Student: The target is a putative pre-16S rRNA nuclease from a Myxococcales bacterium, possibly just one domain of it.

Target sequence: MTAPTGRVMGLDIGDRTIGIAISDPGWIIATGVTTVRRTRPADDLEALRALVEAHEITRLVVGWPLRLDGQPGEQTRKVGVLARAIREALGLPVERMDERLTTVAAERALREGGVHGRERRQVVDQVAATLILQGWLDRRQARRRRAEEDGAAG

Starting binder: SLEGNKTLYETLMMFYVRRVKHVKYLKEKGAPQKEITFHENAAAKLASNLKDVGEEIEKLERAAQ

This is the structural model for those sequences.
């Protein structure tokens, strides 16, 4: 299991926006940072590159929006296209976090359910990214604890 | 909606509690003040968001009477 180096960035990729969260350097806790407004793909990638450089990002985690039955849908395909472009442009590992393992589906329903005001909308977008990243961080910590327990038992 | 705002509030509260615990841990560990301040500022922003969402919940509950 890789020791933490730099920070991890979590992405909630939507049609018009990308919610952004980052980890602390110890890879323990996720913080919502900003929302990138999508325009052209090249501009989207440059905005992400700037965040990667500003926050010393070494790994990305994207929410993976499978349908409830586990099959990919149209949103899954769209996320996959951008995730591939990110990996190719930035040269960093991009991992997928199954959104069904988080509460992100409920948080996206809040966007449709009318949380009002521009500032509140930004909070909702960043919450989704934070849930995605925190879920990944928590799963990593659980795997580390099990490995330590197995080793200590020897 | 009322239910949506309640869910958002619960999620923000979970983030806030986790952040406050982390600040306490960092202070006990003697972490650099710059790191502590970053997390304290994040906690303050979460508290402000909790206040705003809480007020919306109260407003929606009153409107339902």
């Amino acid at each position: 299991m890789t020791a933490p180096t730099g920070r991890v960035m979590g992405l909630d990729i939507g049609d018009r926006t990308i919610g952004i969260a980052i980890s602390d350097p110890g890879w323990i806790i996720a913080t919502g940072v900003t929302t990138v407004r999508r325009t052209r793909p090249a501009d989207d990638l440059e905005a992400l590159r700037a965040l990667v450089e500003a926050h010393e990002i070494t790994r990305l985690v994207v929410g993976w929006p499978l349908r409830l039955d586990g099959q990919p849908g149209e949103q899954t395909r769209k996320v996959g296209v951008l995730a591939r472009a990110i990996r190719e442009a930035l040269g960093l590992p991009v991992e997928r976090m199954d959104e069904r393992l988080t509460t992100v589906a409920a948080e996206r329903a809040l966007r449709e359910g009318g949380v009002h005001g521009r500032e509140r909308r930004q909070v909702v977008d960043q919450v989704a990214a934070t849930l995605i990243l925190q879920g990944w961080l928590d799963r990593r910590q659980a795997r580390r604890r099990r490995a330590e327990e197995d080793g200590a038992a020897g | 909606s009322l239910e949506g705002n309640k869910t958002l509030y619960e999620t923000l509260m979970m983030f806030y509690v986790r952040r406050v615990k982390h600040v306490k841990y960092l202070k006990e560990k003697g972490a650099p003040q710059k790191e502590i301040t970053f997390h304290e500022n994040a906690a303050a922003k979460l508290a402000s968001n909790l206040k705003d969402v809480g007020e919306e919940i109260e407003k929606l509950e009153r409107a339902a009477q």

Tutor: All the structures and effects we discuss are model predictions, and none has been tested by experiment.

Student: The first candidate edits the binder from L to Q at position 12. What happens?

Tutor: That is predicted to be very harmful. L12, in the binder's first helix, grazes the target's V123 and V127, and with glutamine no reliable binding arrangement emerges. A polar amide probably suits these greasy valines poorly, though so light a contact hardly explains the size of the loss.

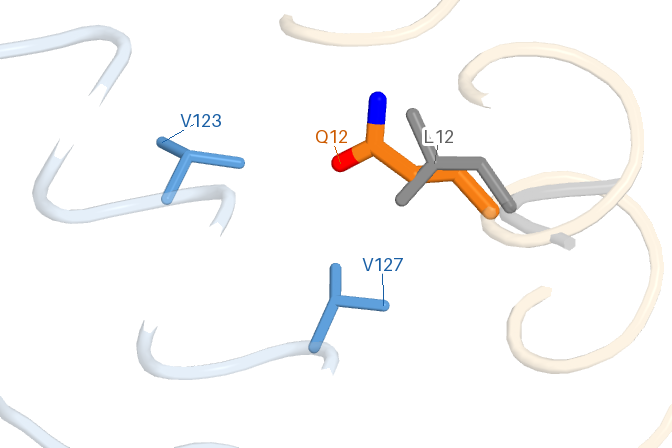
L to Q at binder position 12 beside target V123 and V127, with the old side chain gray, the new one orange and target residues blue. In every panel, a dashed line is a polar contact in that particular model; the description keeps to bonds found in a majority of the models.

Student: What about R to K at position 19, A to P at 42 and N to L at 49?

Tutor: Together they are predicted to destabilize the complex severely. In the starting design, R19 lies against the target's I29 and T31 and hydrogen bonds to T31 and the A30 backbone. In the second helix, A42 skims T31 and N49 rests on the target's V123. The candidate has no dependable placement. Proline could disrupt that helix, but the blame cannot be divided.

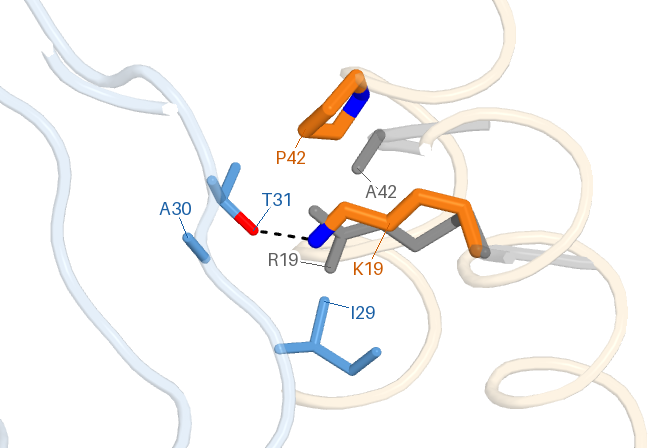
R to K at position 19 and A to P at 42, with target I29, A30 and T31.

Student: And H to A at position 22?

Tutor: It is predicted to do substantial harm. H22, in the first helix, covers I29 in a target loop. With alanine the binder's placement becomes uncertain, perhaps because a methyl group cannot replace the ring's surface.

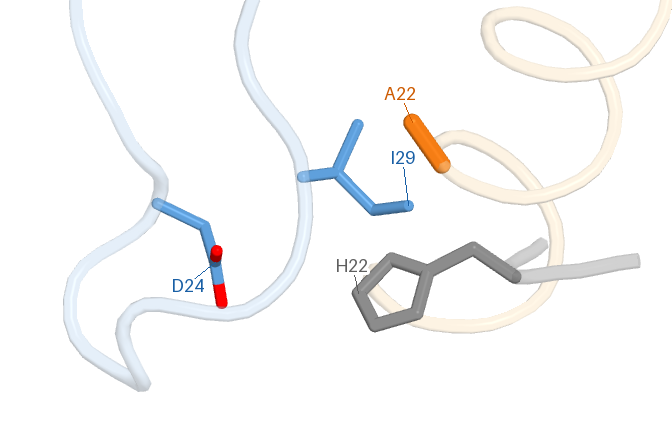
H to A at position 22, with target D24 and I29.

Student: How does F to I at position 15 fare?

Tutor: This edit is predicted to be helpful, and the candidate becomes the current lead. F15, in the first helix, presses on V127, T130 and L131 of a target helix, and isoleucine keeps the first two. Meanwhile the binder's L12 settles onto V127, V53 meets the target's R120, and K45 hydrogen bonds to the target's Q126, although R18 leaves I29. A smaller hydrophobic side chain may let the helices seat better.

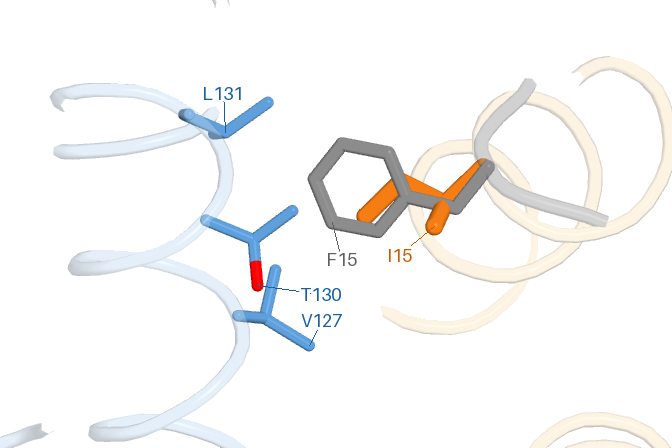
F to I at position 15, with target V127, T130 and L131.

Student: With I15 in place, what does H to V at position 22 do?

Tutor: Valine is predicted to be strongly destabilizing. In the current lead, H22 touches the target's I28 as well as I29, while the candidate finds no convincing fit. As with alanine, the side chain may be too short, or the ring itself may matter.

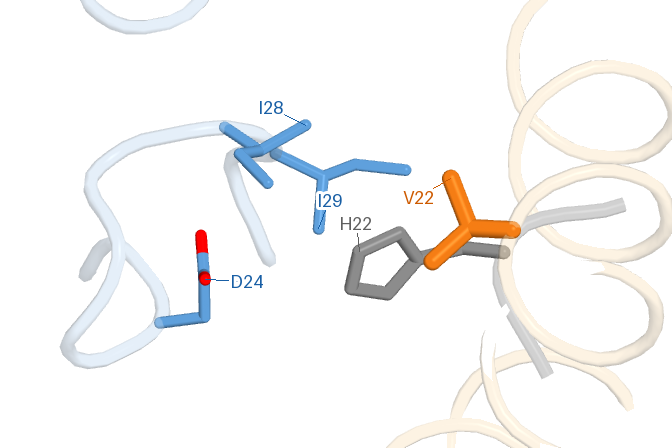
H to V at position 22, with target D24, I28 and I29.

Student: Suppose we combine T to P at position 7, R to N at 18 and N to S at 49.

Tutor: The combination is predicted to be very harmful. The binder's T7 sits against the target's A106, N49 against V123, and R18 against Q134 while forming a salt bridge with D138. No trustworthy arrangement remains after the edits. Proline in the first helix and the loss of a positive charge are both plausible causes.

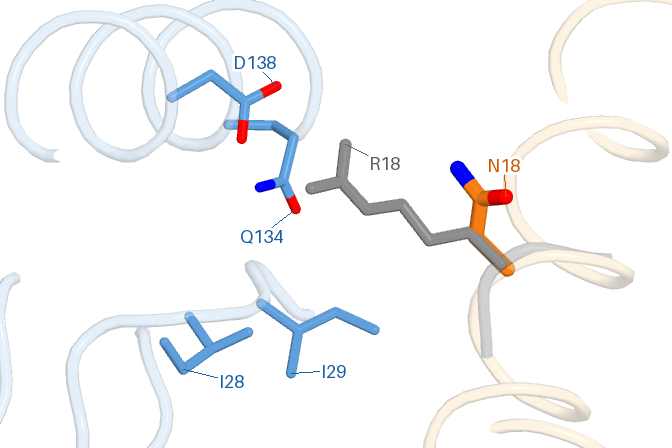
R to N at position 18, laid onto the current lead's pose, with target I28, I29, Q134 and D138.

Student: What comes of T to D at position 11?

Tutor: Aspartate is predicted to stabilize the complex, so it joins I15 in the current lead. Like threonine, it lies against the target's V127 and L131 from the first helix, but it also brings a negative charge close to the target's E107, which should be unfavorable. Elsewhere the binder gains contacts, T7 with E107, L8 with V127 and R18 with I29. These may outweigh the repulsion, though the local chemistry does not explain the gain.

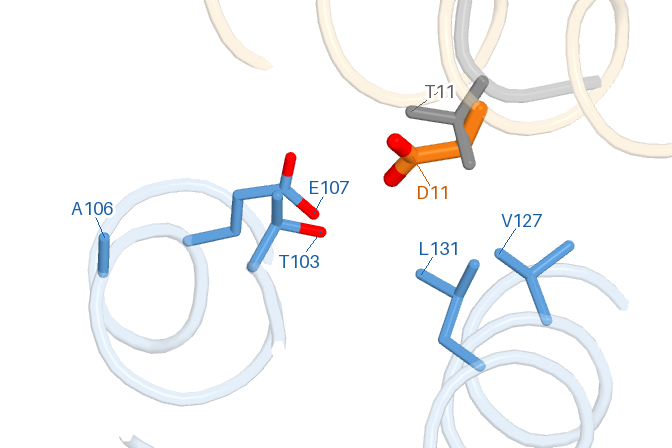
T to D at position 11, with target T103, A106, E107, V127 and L131.

Student: Next is A to S at position 42.

Tutor: That is predicted to destabilize the complex greatly. Both alanine and serine only brush the target's T31, so the contacts offer no explanation. Serine is less favorable in helices, which might contribute.

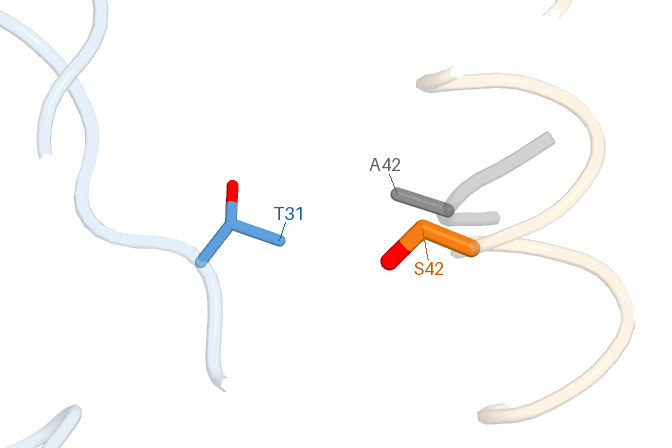
A to S at position 42, with target T31.

Student: How about R to H at position 19, T to E at 37 and H to N at 39?

Tutor: This set is predicted to be helpful, and all three edits enter the current lead. H19, in the first helix, still lies on the target's I29 and T31 and hydrogen bonds to T31, but gives up arginine's bond to the A30 backbone. In the second helix, position 37 has no lasting target contact either way, and N39 grazes I29 and T31 as histidine did, but no longer D24. The binder's R18 also slips off I29. These contacts reveal no clear source of the gain, and no single edit can take the credit.

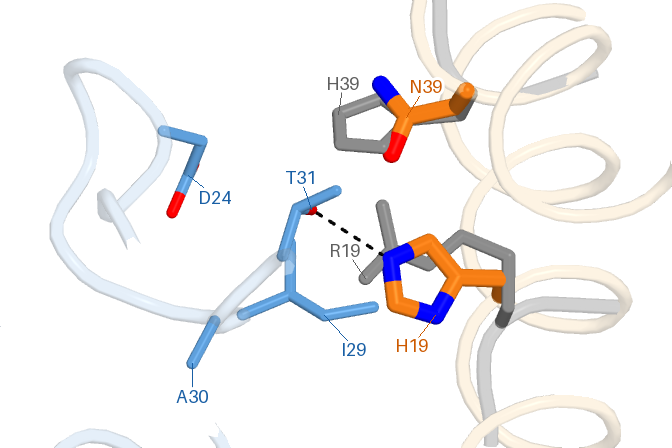
R to H at position 19 and H to N at 39, with target D24, I29, A30 and T31.

Student: What if we make A to K at position 42, N to R at 49 and E to P at 56?

Tutor: Those edits are predicted to be highly harmful, leaving the binder without a credible placement. Beforehand, A42 skims the target's T31, N49 rests on V123 and E56 forms a salt bridge with R120. Proline removes that charge and may distort the second helix, while the long, positive side chains could crowd the interface. Their effects cannot be separated.

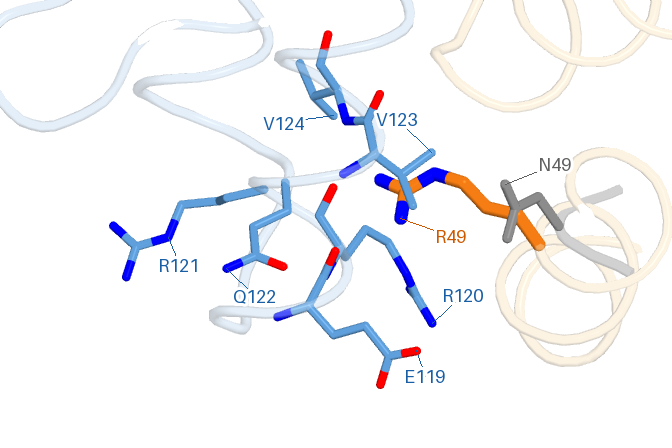
N to R at position 49, laid onto the current lead's pose, with target E119, R120, R121, Q122, V123 and V124.

Student: And L to E at position 12, E to R at 35 and D to Q at 52?

Tutor: The complex is predicted to be heavily destabilized. In the current lead, L12 sits on the target's V127, while in the second helix E35 is near the like-charged D24 and D52 just reaches R120. Reversing the charge at 35 could relieve repulsion, yet no reliable arrangement appears. Given the glutamine result, a polar residue at 12 is a reasonable suspect, though it is not isolated here.

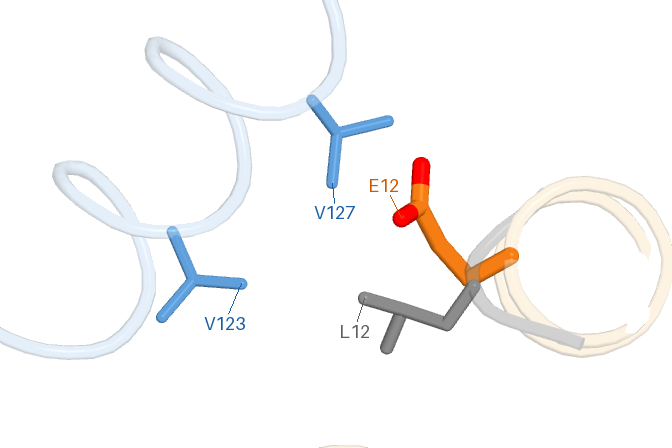
L to E at position 12, laid onto the current lead's pose, with target V123 and V127.

Student: What does L to W at position 8 do?

Tutor: Tryptophan is predicted to be very harmful. L8, in the first helix, nestles against the target's V124 and V127, and the candidate has no well-defined fit. This patch may be sized for leucine, with too little room for a double ring.

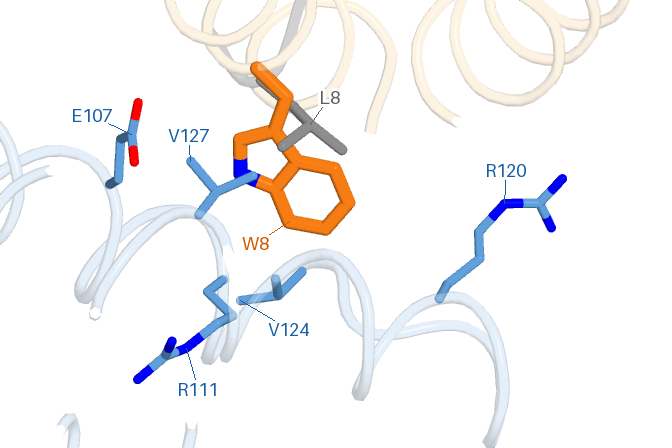
L to W at position 8, with target E107, R111, R120, V124 and V127.

Student: Then take S to N at position 1, L to D at 8 and M to L at 14.

Tutor: These are predicted to destabilize the complex sharply. S1, in the binder's opening loop, makes a backbone hydrogen bond with the target's G114, and M14, in the first helix, grazes L131. Neither replacement keeps a steady contact. D8 trades leucine's packing on V124 and V127 for a salt bridge with R120. That may be a poor exchange, although the other edits could share the blame.

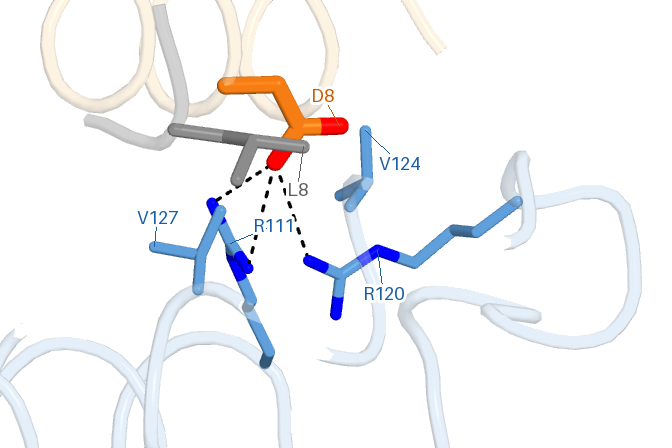
L to D at position 8, with target R111, R120, V124 and V127.

Student: How does N to I at position 49 do alone?

Tutor: A large harmful effect is predicted. Isoleucine rests on the target's V123 just as asparagine does, but the binder's L8 loses touch with V127. A greasy partner would seem to suit valine, yet this edit may subtly alter how the binder sits.

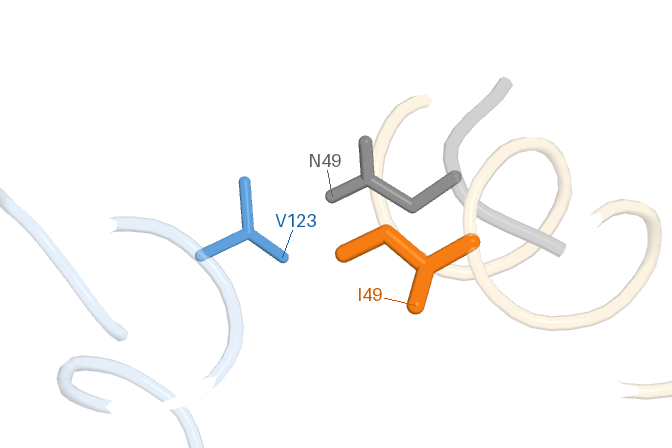
N to I at position 49, with target V123.

Student: What about R to E at position 18?

Tutor: The reversal is predicted to be strongly destabilizing. From the first helix, R18 lies along the target's Q134 and pairs with D138, whereas glutamate loses both and merely brushes I29. This suggests that D138 wants a long, positive partner.

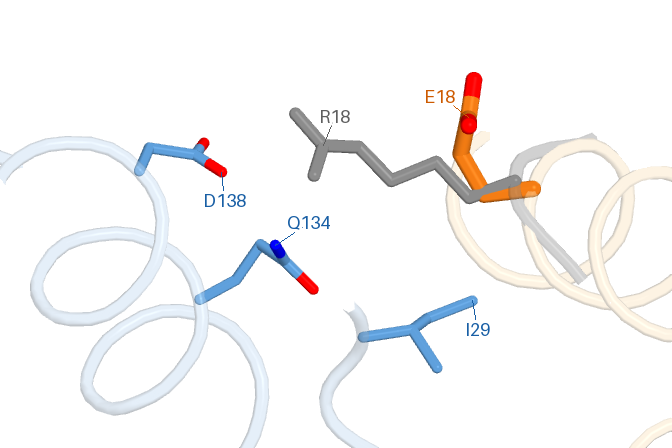
R to E at position 18, with target I29, Q134 and D138.

Student: Consider G to W at position 4, I to Y at 15 and N to M at 49.

Tutor: Together they are predicted to be very harmful. G4, early in the first helix, skims the target's L110, I15 now contacts V127, T130 and L131, and N49 meets V123. With larger side chains at all three, the placement becomes unreliable. Crowding is plausible, and would agree with isoleucine outdoing phenylalanine at 15, but no edit is isolated.

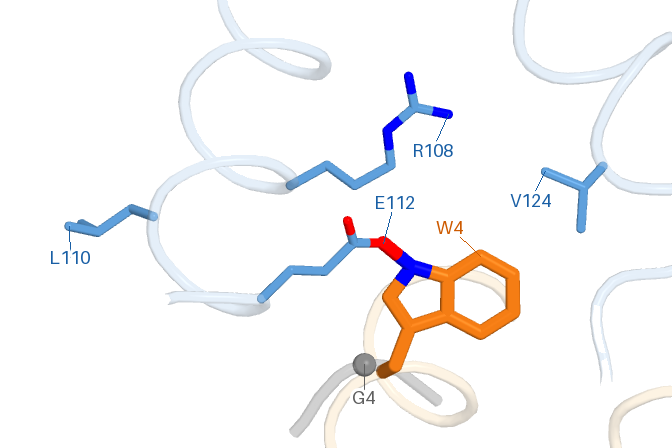
G to W at position 4, with target R108, L110, E112 and V124.

Student: And E to S at position 3, L to V at 8 and D to I at 11?

Tutor: This candidate is predicted to be harmful, though less so than the other setbacks. S3 loses glutamate's contact with the target's L110, and V8 meets L110 instead of V124 and V127. I11 removes the like-charge pairing with E107 and keeps L131, but exchanges V127 for A106. The binder shifts, with T7 moving from the target's E107 to A109, E35 reaching P25, and both L12 and I15 leaving V127. Losing the cluster around V127 probably outweighs any charge relief.

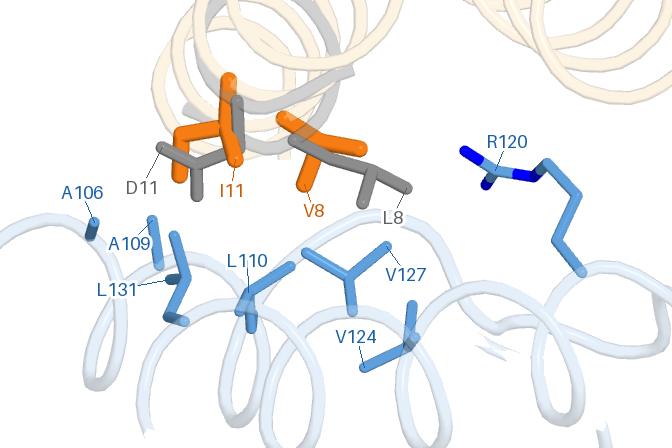
D to I at position 11 and L to V at 8, with target A106, A109, L110, R120, V124, V127 and L131.

Student: Which design is best overall?

Tutor: The current lead, which carries I15, D11, H19, E37 and N39. It is predicted to be far more favorable than the starting binder, and its interface is modelled with confidence.

Final binder: SLEGNKTLYEDLMMIYVRHVKHVKYLKEKGAPQKEIEFNENAAAKLASNLKDVGEEIEKLERAAQ

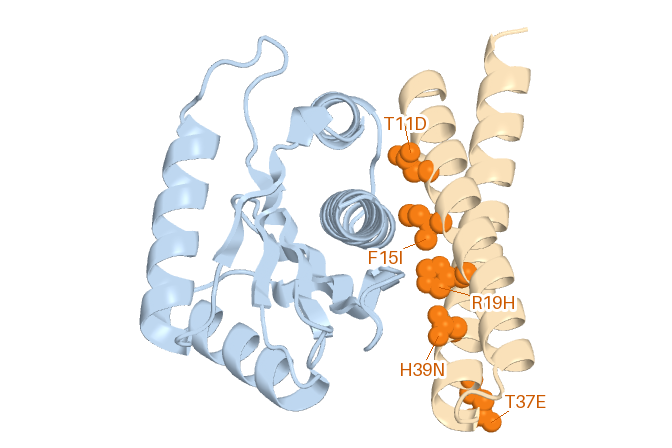
The whole final complex, with the target pale blue, the binder pale orange and side chains that differ from the start as orange spheres.

Student: So what does this target want from a binder?

Tutor: The predictions favor medium-sized hydrophobic side chains around the target's V127, with leucine at binder positions 8 and 12 and isoleucine at 15, together also covering V124, T130 and L131. They favor arginine at 18 facing D138, and histidine at 22 over I28 and I29. Position 19 can pack on I29 and hydrogen bond to T31 with either histidine or arginine. Aspartate is preferred to threonine at 11, despite the nearby E107.

In the second helix, the predictions favor keeping alanine at 42 and asparagine at 49. The binder's F38 lies against the target's I22 and T31, and E56 pairs with R120, though neither is examined alone.

They disfavor polar residues at 12, tryptophan at 8, small side chains at 22 and a negative charge at 18. Helical prolines and a charge at 8 also look risky, although those appear only in combinations.